Scientist: The target is a DUF1579 domain-containing protein from Cyanobacteriota: MINVDTNHVPEIFTHHIGTWKGEYIKTDTKGHFSRSFWGSFTFNIEGINYDQVNYYEYADGGNLTLHFSGTFHEGILSMKSISYDDFSATAWDSGENTIIFRAEKTQNNDKILFLEMINLITPTHRVRCTQAFKNGVFDGVSFIEETKS

The starting binder is: MTVKEKIIKLLDEYSDFFGDEEKIEEVKKILSELSEYHLEILYYHMKADVFFVKMEPDNEFIKKGPKMSINLAFELKKEE

Predicted structure:
């Protein structure tokens, strides 16, 4: 059994603990599919501490692993990453089996904003939709339909 | 409700967010031409766009989202 501080961690987050896999679809700014790749996303919570590992596999055989950590305080997850120097994010329960995730980072002097809605459809099926903005201008969307192992 | 019906409900209820009434009606007309997979992509993006504007109605970056989902609909049709 996982040790989760229920006074700080909204219940919806506990349903996401585990490993989720799916095919990531990205579009360009006009909505055309520009690339796809596989992802494996492992979420864990101990007490108020959140850990996340994203593993990506690309068509050219390359891969990428990103690490994120955070803490829950009064129902809100605050996240950072050791993989990105200037990454910060928050996430919260928005009702209707939905988590909202808002992240910012600086990449090559560009300010990137990510807005993501995470929809839990069944205990083992979720859909995540992400909008990206670069310096205040729409930079594309991503979509992933995931199954929990 | 079908995914198509959910999209129409969003467009009707939040038409002010999506903007141009003519483009909204054009999107409604093409929905029957989209695959279920493309309808699902469109629906969840539009649902997210509406939610984000409601959450931060004064944020100029976020307010562009629903209008971009209109554009996404037409681009998805081109992929059919």
């Amino acid at each position: 059994m996982i040790n989760v501080d229920t006074n700080h961690v909204p219940e919806i987050f506990t349903h996401h603990i585990g490993t989720w896999k799916g095919e990531y679809i990205k579009t360009d700014t006009k909505g055309h599919f520009s690339r796809s790749f596989w992802g494996s996303f492992t979420f864990n919570i101990e007490g108020i501490n959140y850990d996340q590992v994203n593993y990506y596999e690309y068509a050219d055989g390359g891969n990428l692993t990103l690490h994120f950590s955070g803490t829950f305080h009064e129902g809100i997850l605050s996240m950072k990453s050791i993989s990105y120097d200037d990454f910060s994010a928050t996430a919260w329960d928005s009702g209707e089996n939905t988590i909202i995730f808002r992240a910012e980072k600086t990449q090559n002097n560009d300010k990137i904003l990510f807005l993501e809605m995470i929809n839990l459809i069944t205990p083992t099926h979720r859909v995540r939709c992400t909008q990206a903005f670069k310096n205040g201008v729409f930079d594309g969307v991503s979509f992933i339909e995931e199954t929990k192992s | 409700m079908t995914v198509k019906e959910k999209i129409i409900k969003l467009l009707d209820e939040y038409s002010d967010f999506f903007g141009d009434e003519e483009k909204i009606e054009e999107v409604k007309k093409i929905l029957s031409e989209l695959s279920e997979y493309h309808l699902e992509i469109l629906y969840y993006h539009m649902k997210a766009d509406v939610f984000f504007v409601k959450m931060e109605p004064d944020n100029e970056f976020i307010k562009k989202g629903p209008k971009m989902s209109i554009n996404l609909a037409f681009e998805l049709k081109k992929e059919e």

All structures here are modeled, so every effect on binding is a prediction rather than a measurement.

Does binding get worse or better with F52→R, in the binder's helix 3?

Colleague: Worse, by prediction. F52 lies against the target's I100, L115 and E116, and a charged arginine probably suits that largely nonpolar patch poorly. The mutant can't be placed reliably, so its contacts are unknown. The starting design remains the baseline.

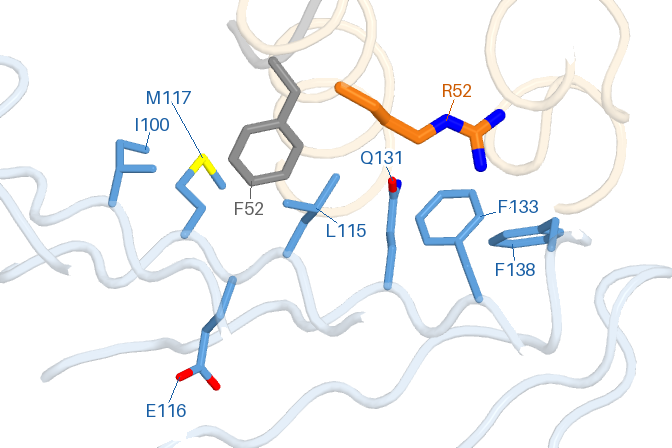
F52→R near target I100, L115 and E116, with the old side chain gray, the new one orange and target residues blue. Dashes in these pictures mark polar contacts in a single prediction; only those that persist from model to model count as bonds in the text.

Scientist: Does Y44→G, in the same helix, lose or gain affinity?

Colleague: It is predicted to lose a great deal. The tyrosine spans the target's N119, I121, V127, C129 and F143. The mutant's position is uncertain, but glycine has no side chain to cover that surface and may also loosen the helix.

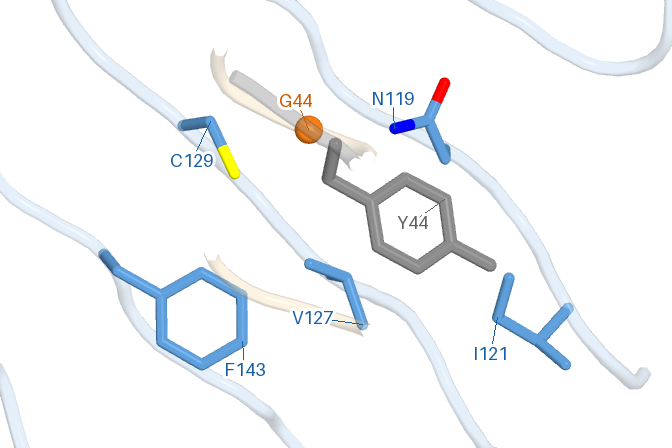
Y44→G with target N119, I121, V127, C129 and F143.

Scientist: E40→L, also in helix 3, would impair recognition of the target. True?

Colleague: Not true; predicted recognition improves. The glutamate sits near the target's E145, another negative charge. Leucine instead meets target F143, as does the binder's Y37 now. Less repulsion and more nonpolar contact probably both help. This mutant becomes the baseline.

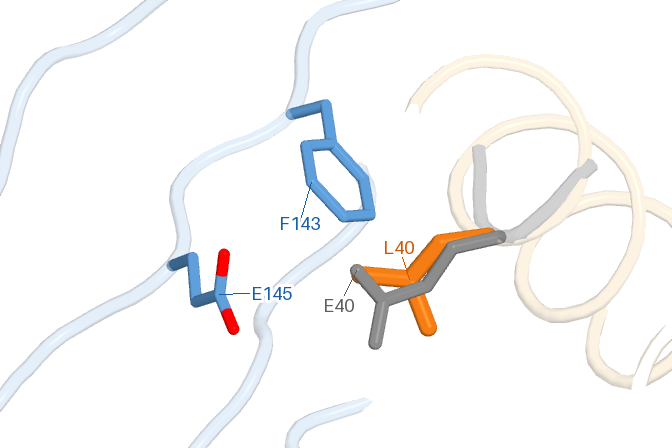
E40→L beside target F143 and E145.

Scientist: Is binding worse or better with F61→Q, in helix 4?

Colleague: Far better in the model, so it is carried forward. Phenylalanine touches the target's L113, F133 and G136. Glutamine lies against F133 and V137 and hydrogen-bonds to the backbone of F138, which plausibly anchors the helix. Nearby, binder I62 and K64 gain contact with target F133 and F138 respectively, although binder H45 loses its bond to the target's S142 backbone.

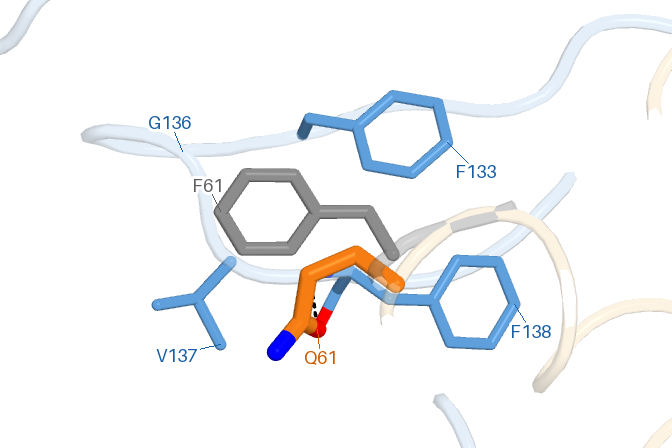
F61→Q with target F133, G136, V137 and F138, the old binder overlaid on the new pose.

Scientist: Does F52→N lose or gain affinity relative to that baseline?

Colleague: Computed affinity falls sharply. Asparagine hydrogen-bonds to target Q131 but gives up the ring's contacts with I100, L115, E116 and M117. A polar bond seems a poor exchange for that hydrophobic coverage.

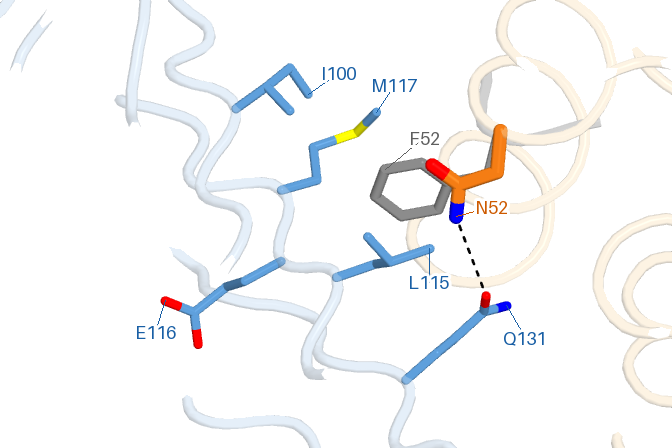
F52→N among target I100, L115, E116, M117 and Q131.

Scientist: V3→Y in helix 1, together with H45→Q in helix 3, would impair recognition. True?

Colleague: Not true; it is expected to improve, and both replacements join the baseline. V3 has no consistent target contact, and tyrosine only grazes the target's I121. Glutamine keeps histidine's contacts with target C129 and F143 but drops V141, while binder Y37 gains target I25 and E145. Since the replacements come together, neither can take the credit alone.

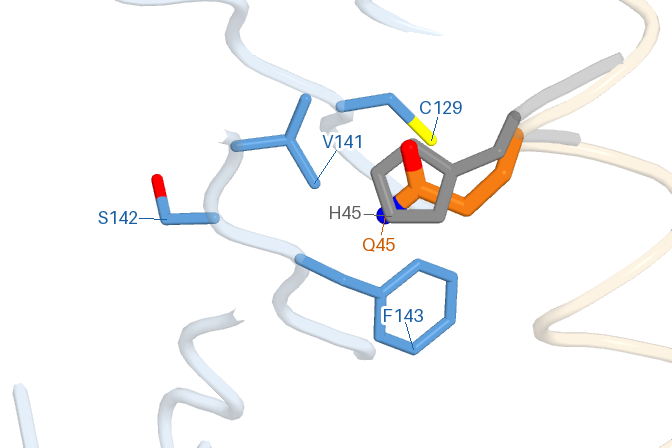
H45→Q near target C129, V141, S142 and F143.

Scientist: Does binding get worse or better with K47→L in helix 3 plus E75→D in helix 4?

Colleague: Worse, the prediction says. Leucine still touches target M117 but cannot make lysine's hydrogen bond to N119. The shorter aspartate keeps target H32 while losing G31 and F33, and binder L72 also leaves F33. The missing bond is a plausible cause, though either replacement could contribute.

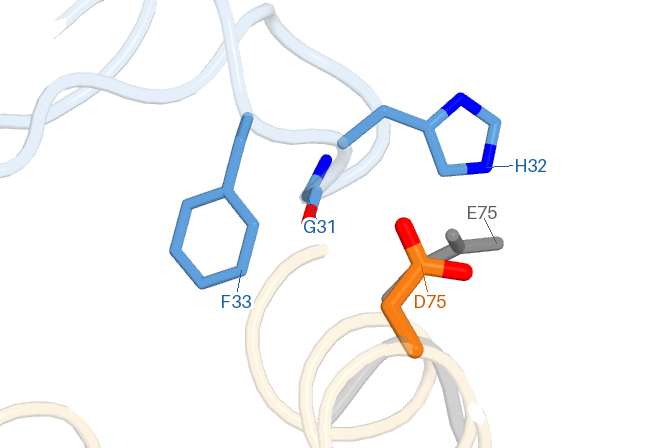
E75→D beside target G31, H32 and F33.

Scientist: Does E75→G alone lose or gain affinity?

Colleague: Neither, as modeled, so the baseline stands. Glutamate rests against the target's G31, H32 and F33, whereas glycine just brushes F33. Those contacts seem dispensable, which casts suspicion on K47→L in the previous pair without proving it responsible.

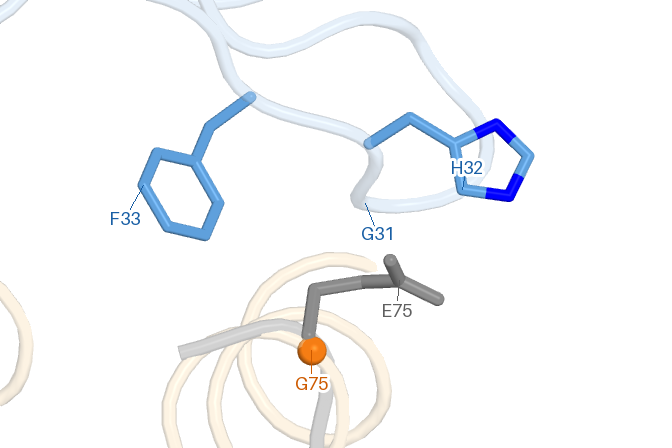
E75→G with target G31, H32 and F33.

Scientist: Q45→V would impair recognition. True?

Colleague: Not true; predicted recognition stays steady, and the baseline keeps glutamine. Valine retains target C129 and trades F143 for V141. The position appears to accept either a polar or a small nonpolar side chain.

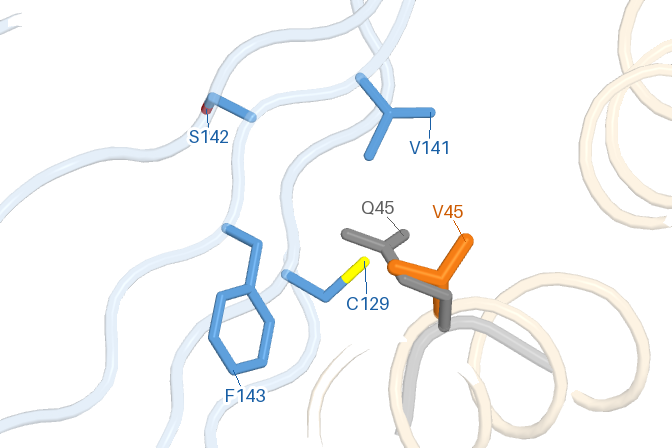
Q45→V near target C129, V141, S142 and F143.

Scientist: Is binding worse or better with Q61→W and L72→H, both in helix 4?

Colleague: Worse, by prediction. Tryptophan covers the target's F133, G136, V137 and F138, but bonds to the backbone of G136 instead of F138, and binder K64 loses its contact with F138. Histidine keeps target G31 and exchanges F33 for T27. The shifted bond may matter, but the pair doesn't isolate it.

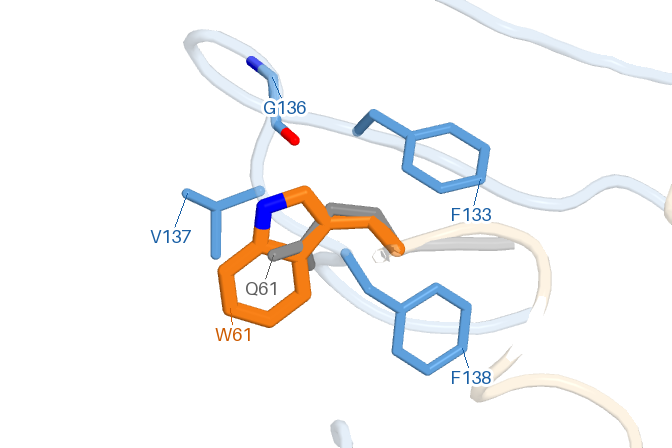
Q61→W against target F133, G136, V137 and F138.

Scientist: Does F52→S, combined with L76→W in helix 4, lose or gain affinity?

Colleague: It is expected to lose heavily. Serine bonds to target Q131, as asparagine does, and abandons I100, L115, E116 and M117. Tryptophan keeps leucine's contact with target F33. A new salt bridge from binder E56 to target R102 doesn't rescue the mutant. Given the other replacements at 52, the missing ring is the likelier cause.

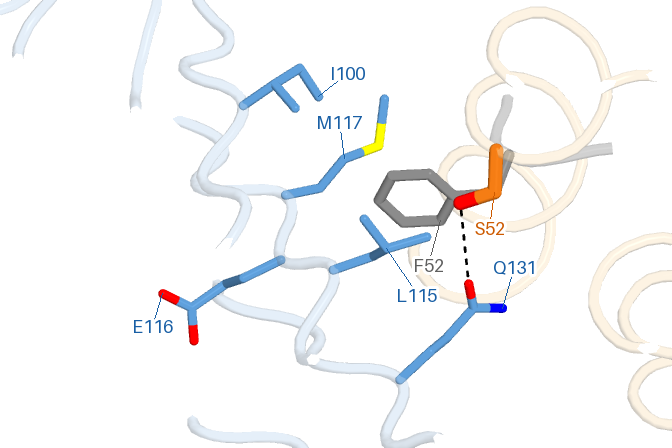
F52→S among target I100, L115, E116, M117 and Q131.

Scientist: L76→E would impair recognition. True?

Colleague: True, modeled recognition is impaired. Leucine rests on the target's F33, while glutamate finds no lasting partner. Binder E75 also loses target G31, and binder E79 loses F33. A nonpolar side chain here probably holds the end of helix 4 against that ring.

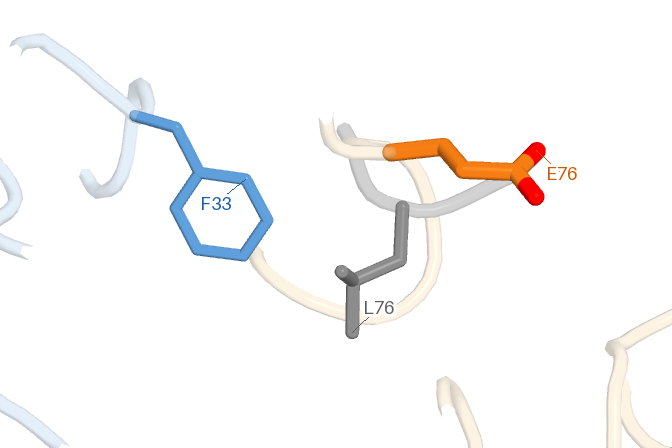
L76→E beside target F33.

Scientist: Does binding get worse or better with A48→K, in helix 3?

Colleague: Neither, in the prediction, so alanine stays. Lysine keeps the contact with target M117, reaches C129 and hydrogen-bonds to Q131. Meanwhile, binder D49 loses its own bond to Q131 and binder F52 loses M117, so gains and losses may cancel.

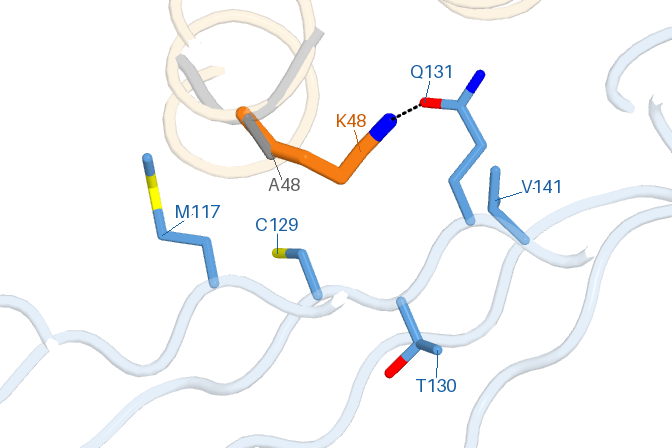
A48→K with target M117, C129 and Q131.

Scientist: Does I41→M in helix 3, paired with L72→Q, lose or gain affinity?

Colleague: Neither gain nor loss is predicted, and the baseline is unchanged. Methionine touches the target's I25 and F143 just as isoleucine does. Glutamine swaps leucine's contacts with target G31 and F33 for a hydrogen bond to T27, possibly an even trade.

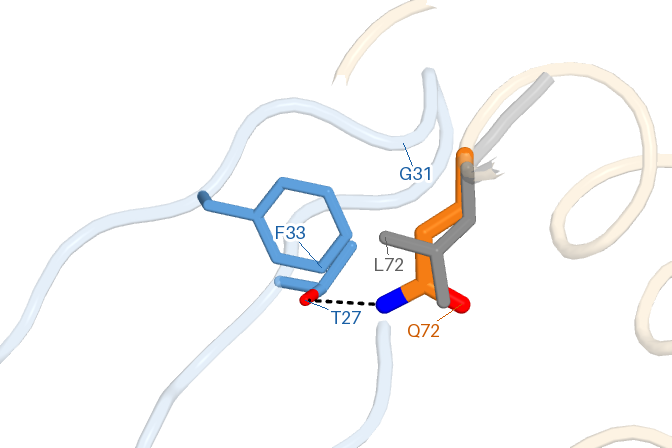
L72→Q near target T27, G31 and F33.

Scientist: I41→F with E75→L would impair recognition. True?

Colleague: Not true; computed recognition holds steady, and neither is adopted. Phenylalanine preserves the contacts with target I25 and F143, and leucine those with G31, H32 and F33. Making these side chains bulkier or greasier seems to add little when they cover the same surface.

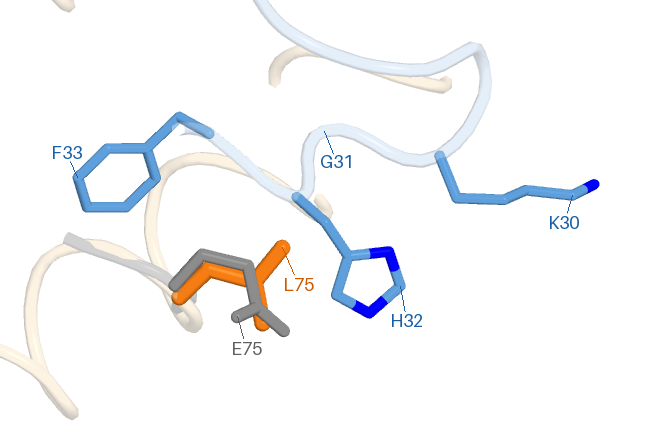
E75→L alongside target K30, G31, H32 and F33.

Scientist: Is binding worse or better with Q61→I?

Colleague: Far worse, as modeled. Isoleucine touches the target's F133 and G136, much like the original phenylalanine, but loses V137 and cannot hydrogen-bond to the F138 backbone. Binder K64 also leaves F138, and binder M68 leaves target T29. Phenylalanine, tryptophan and isoleucine all lack that particular bond, which suggests it is glutamine's advantage.

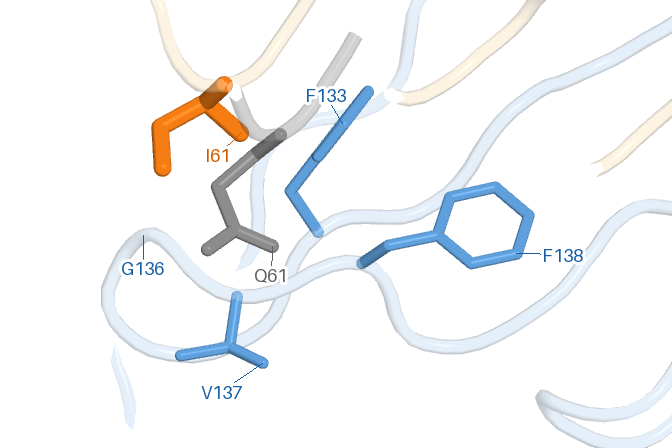
Q61→I with target F133, G136, V137 and F138.

Scientist: Which design comes out best overall?

Colleague: The baseline carrying V3→Y, E40→L, H45→Q and F61→Q. It is predicted to bind far better than the start, and its interface is modeled with confidence. Its sequence is: MTYKEKIIKLLDEYSDFFGDEEKIEEVKKILSELSEYHLLILYYQMKADVFFVKMEPDNEQIKKGPKMSINLAFELKKEE

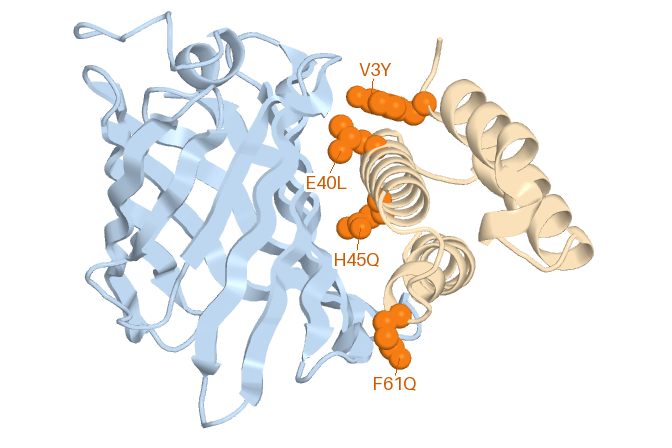
The whole final complex, with the target pale blue, the binder pale orange and side chains that differ from the start as orange spheres.

Scientist: So what does this target want from a binder?

Colleague: The predictions favor helices 3 and 4 lying across the target's strands, with aromatic anchors on helix 3. Binder Y44 covers target N119, I121 and V127, and binder F52 covers the patch around I100, L115 and M117. They also favor leucine over glutamate at 40, beside target F143 and E145. On helix 4, they favor glutamine at 61, whose amide reaches the target's F138 backbone, and a nonpolar side chain such as leucine at 76, against target F33.

Binder K47, with its bond to target N119, is probably worth keeping, and Y3 and Q45 are supported only as a pair. Binder positions 45, 48 and 75 tolerate some variation, as do 41 and 72 in the pairs that leave predicted binding unchanged.

The predictions argue against glycine at 44, polar or charged side chains at 52, a negative charge at 40 or 76, and a hydrophobic replacement for glutamine at 61.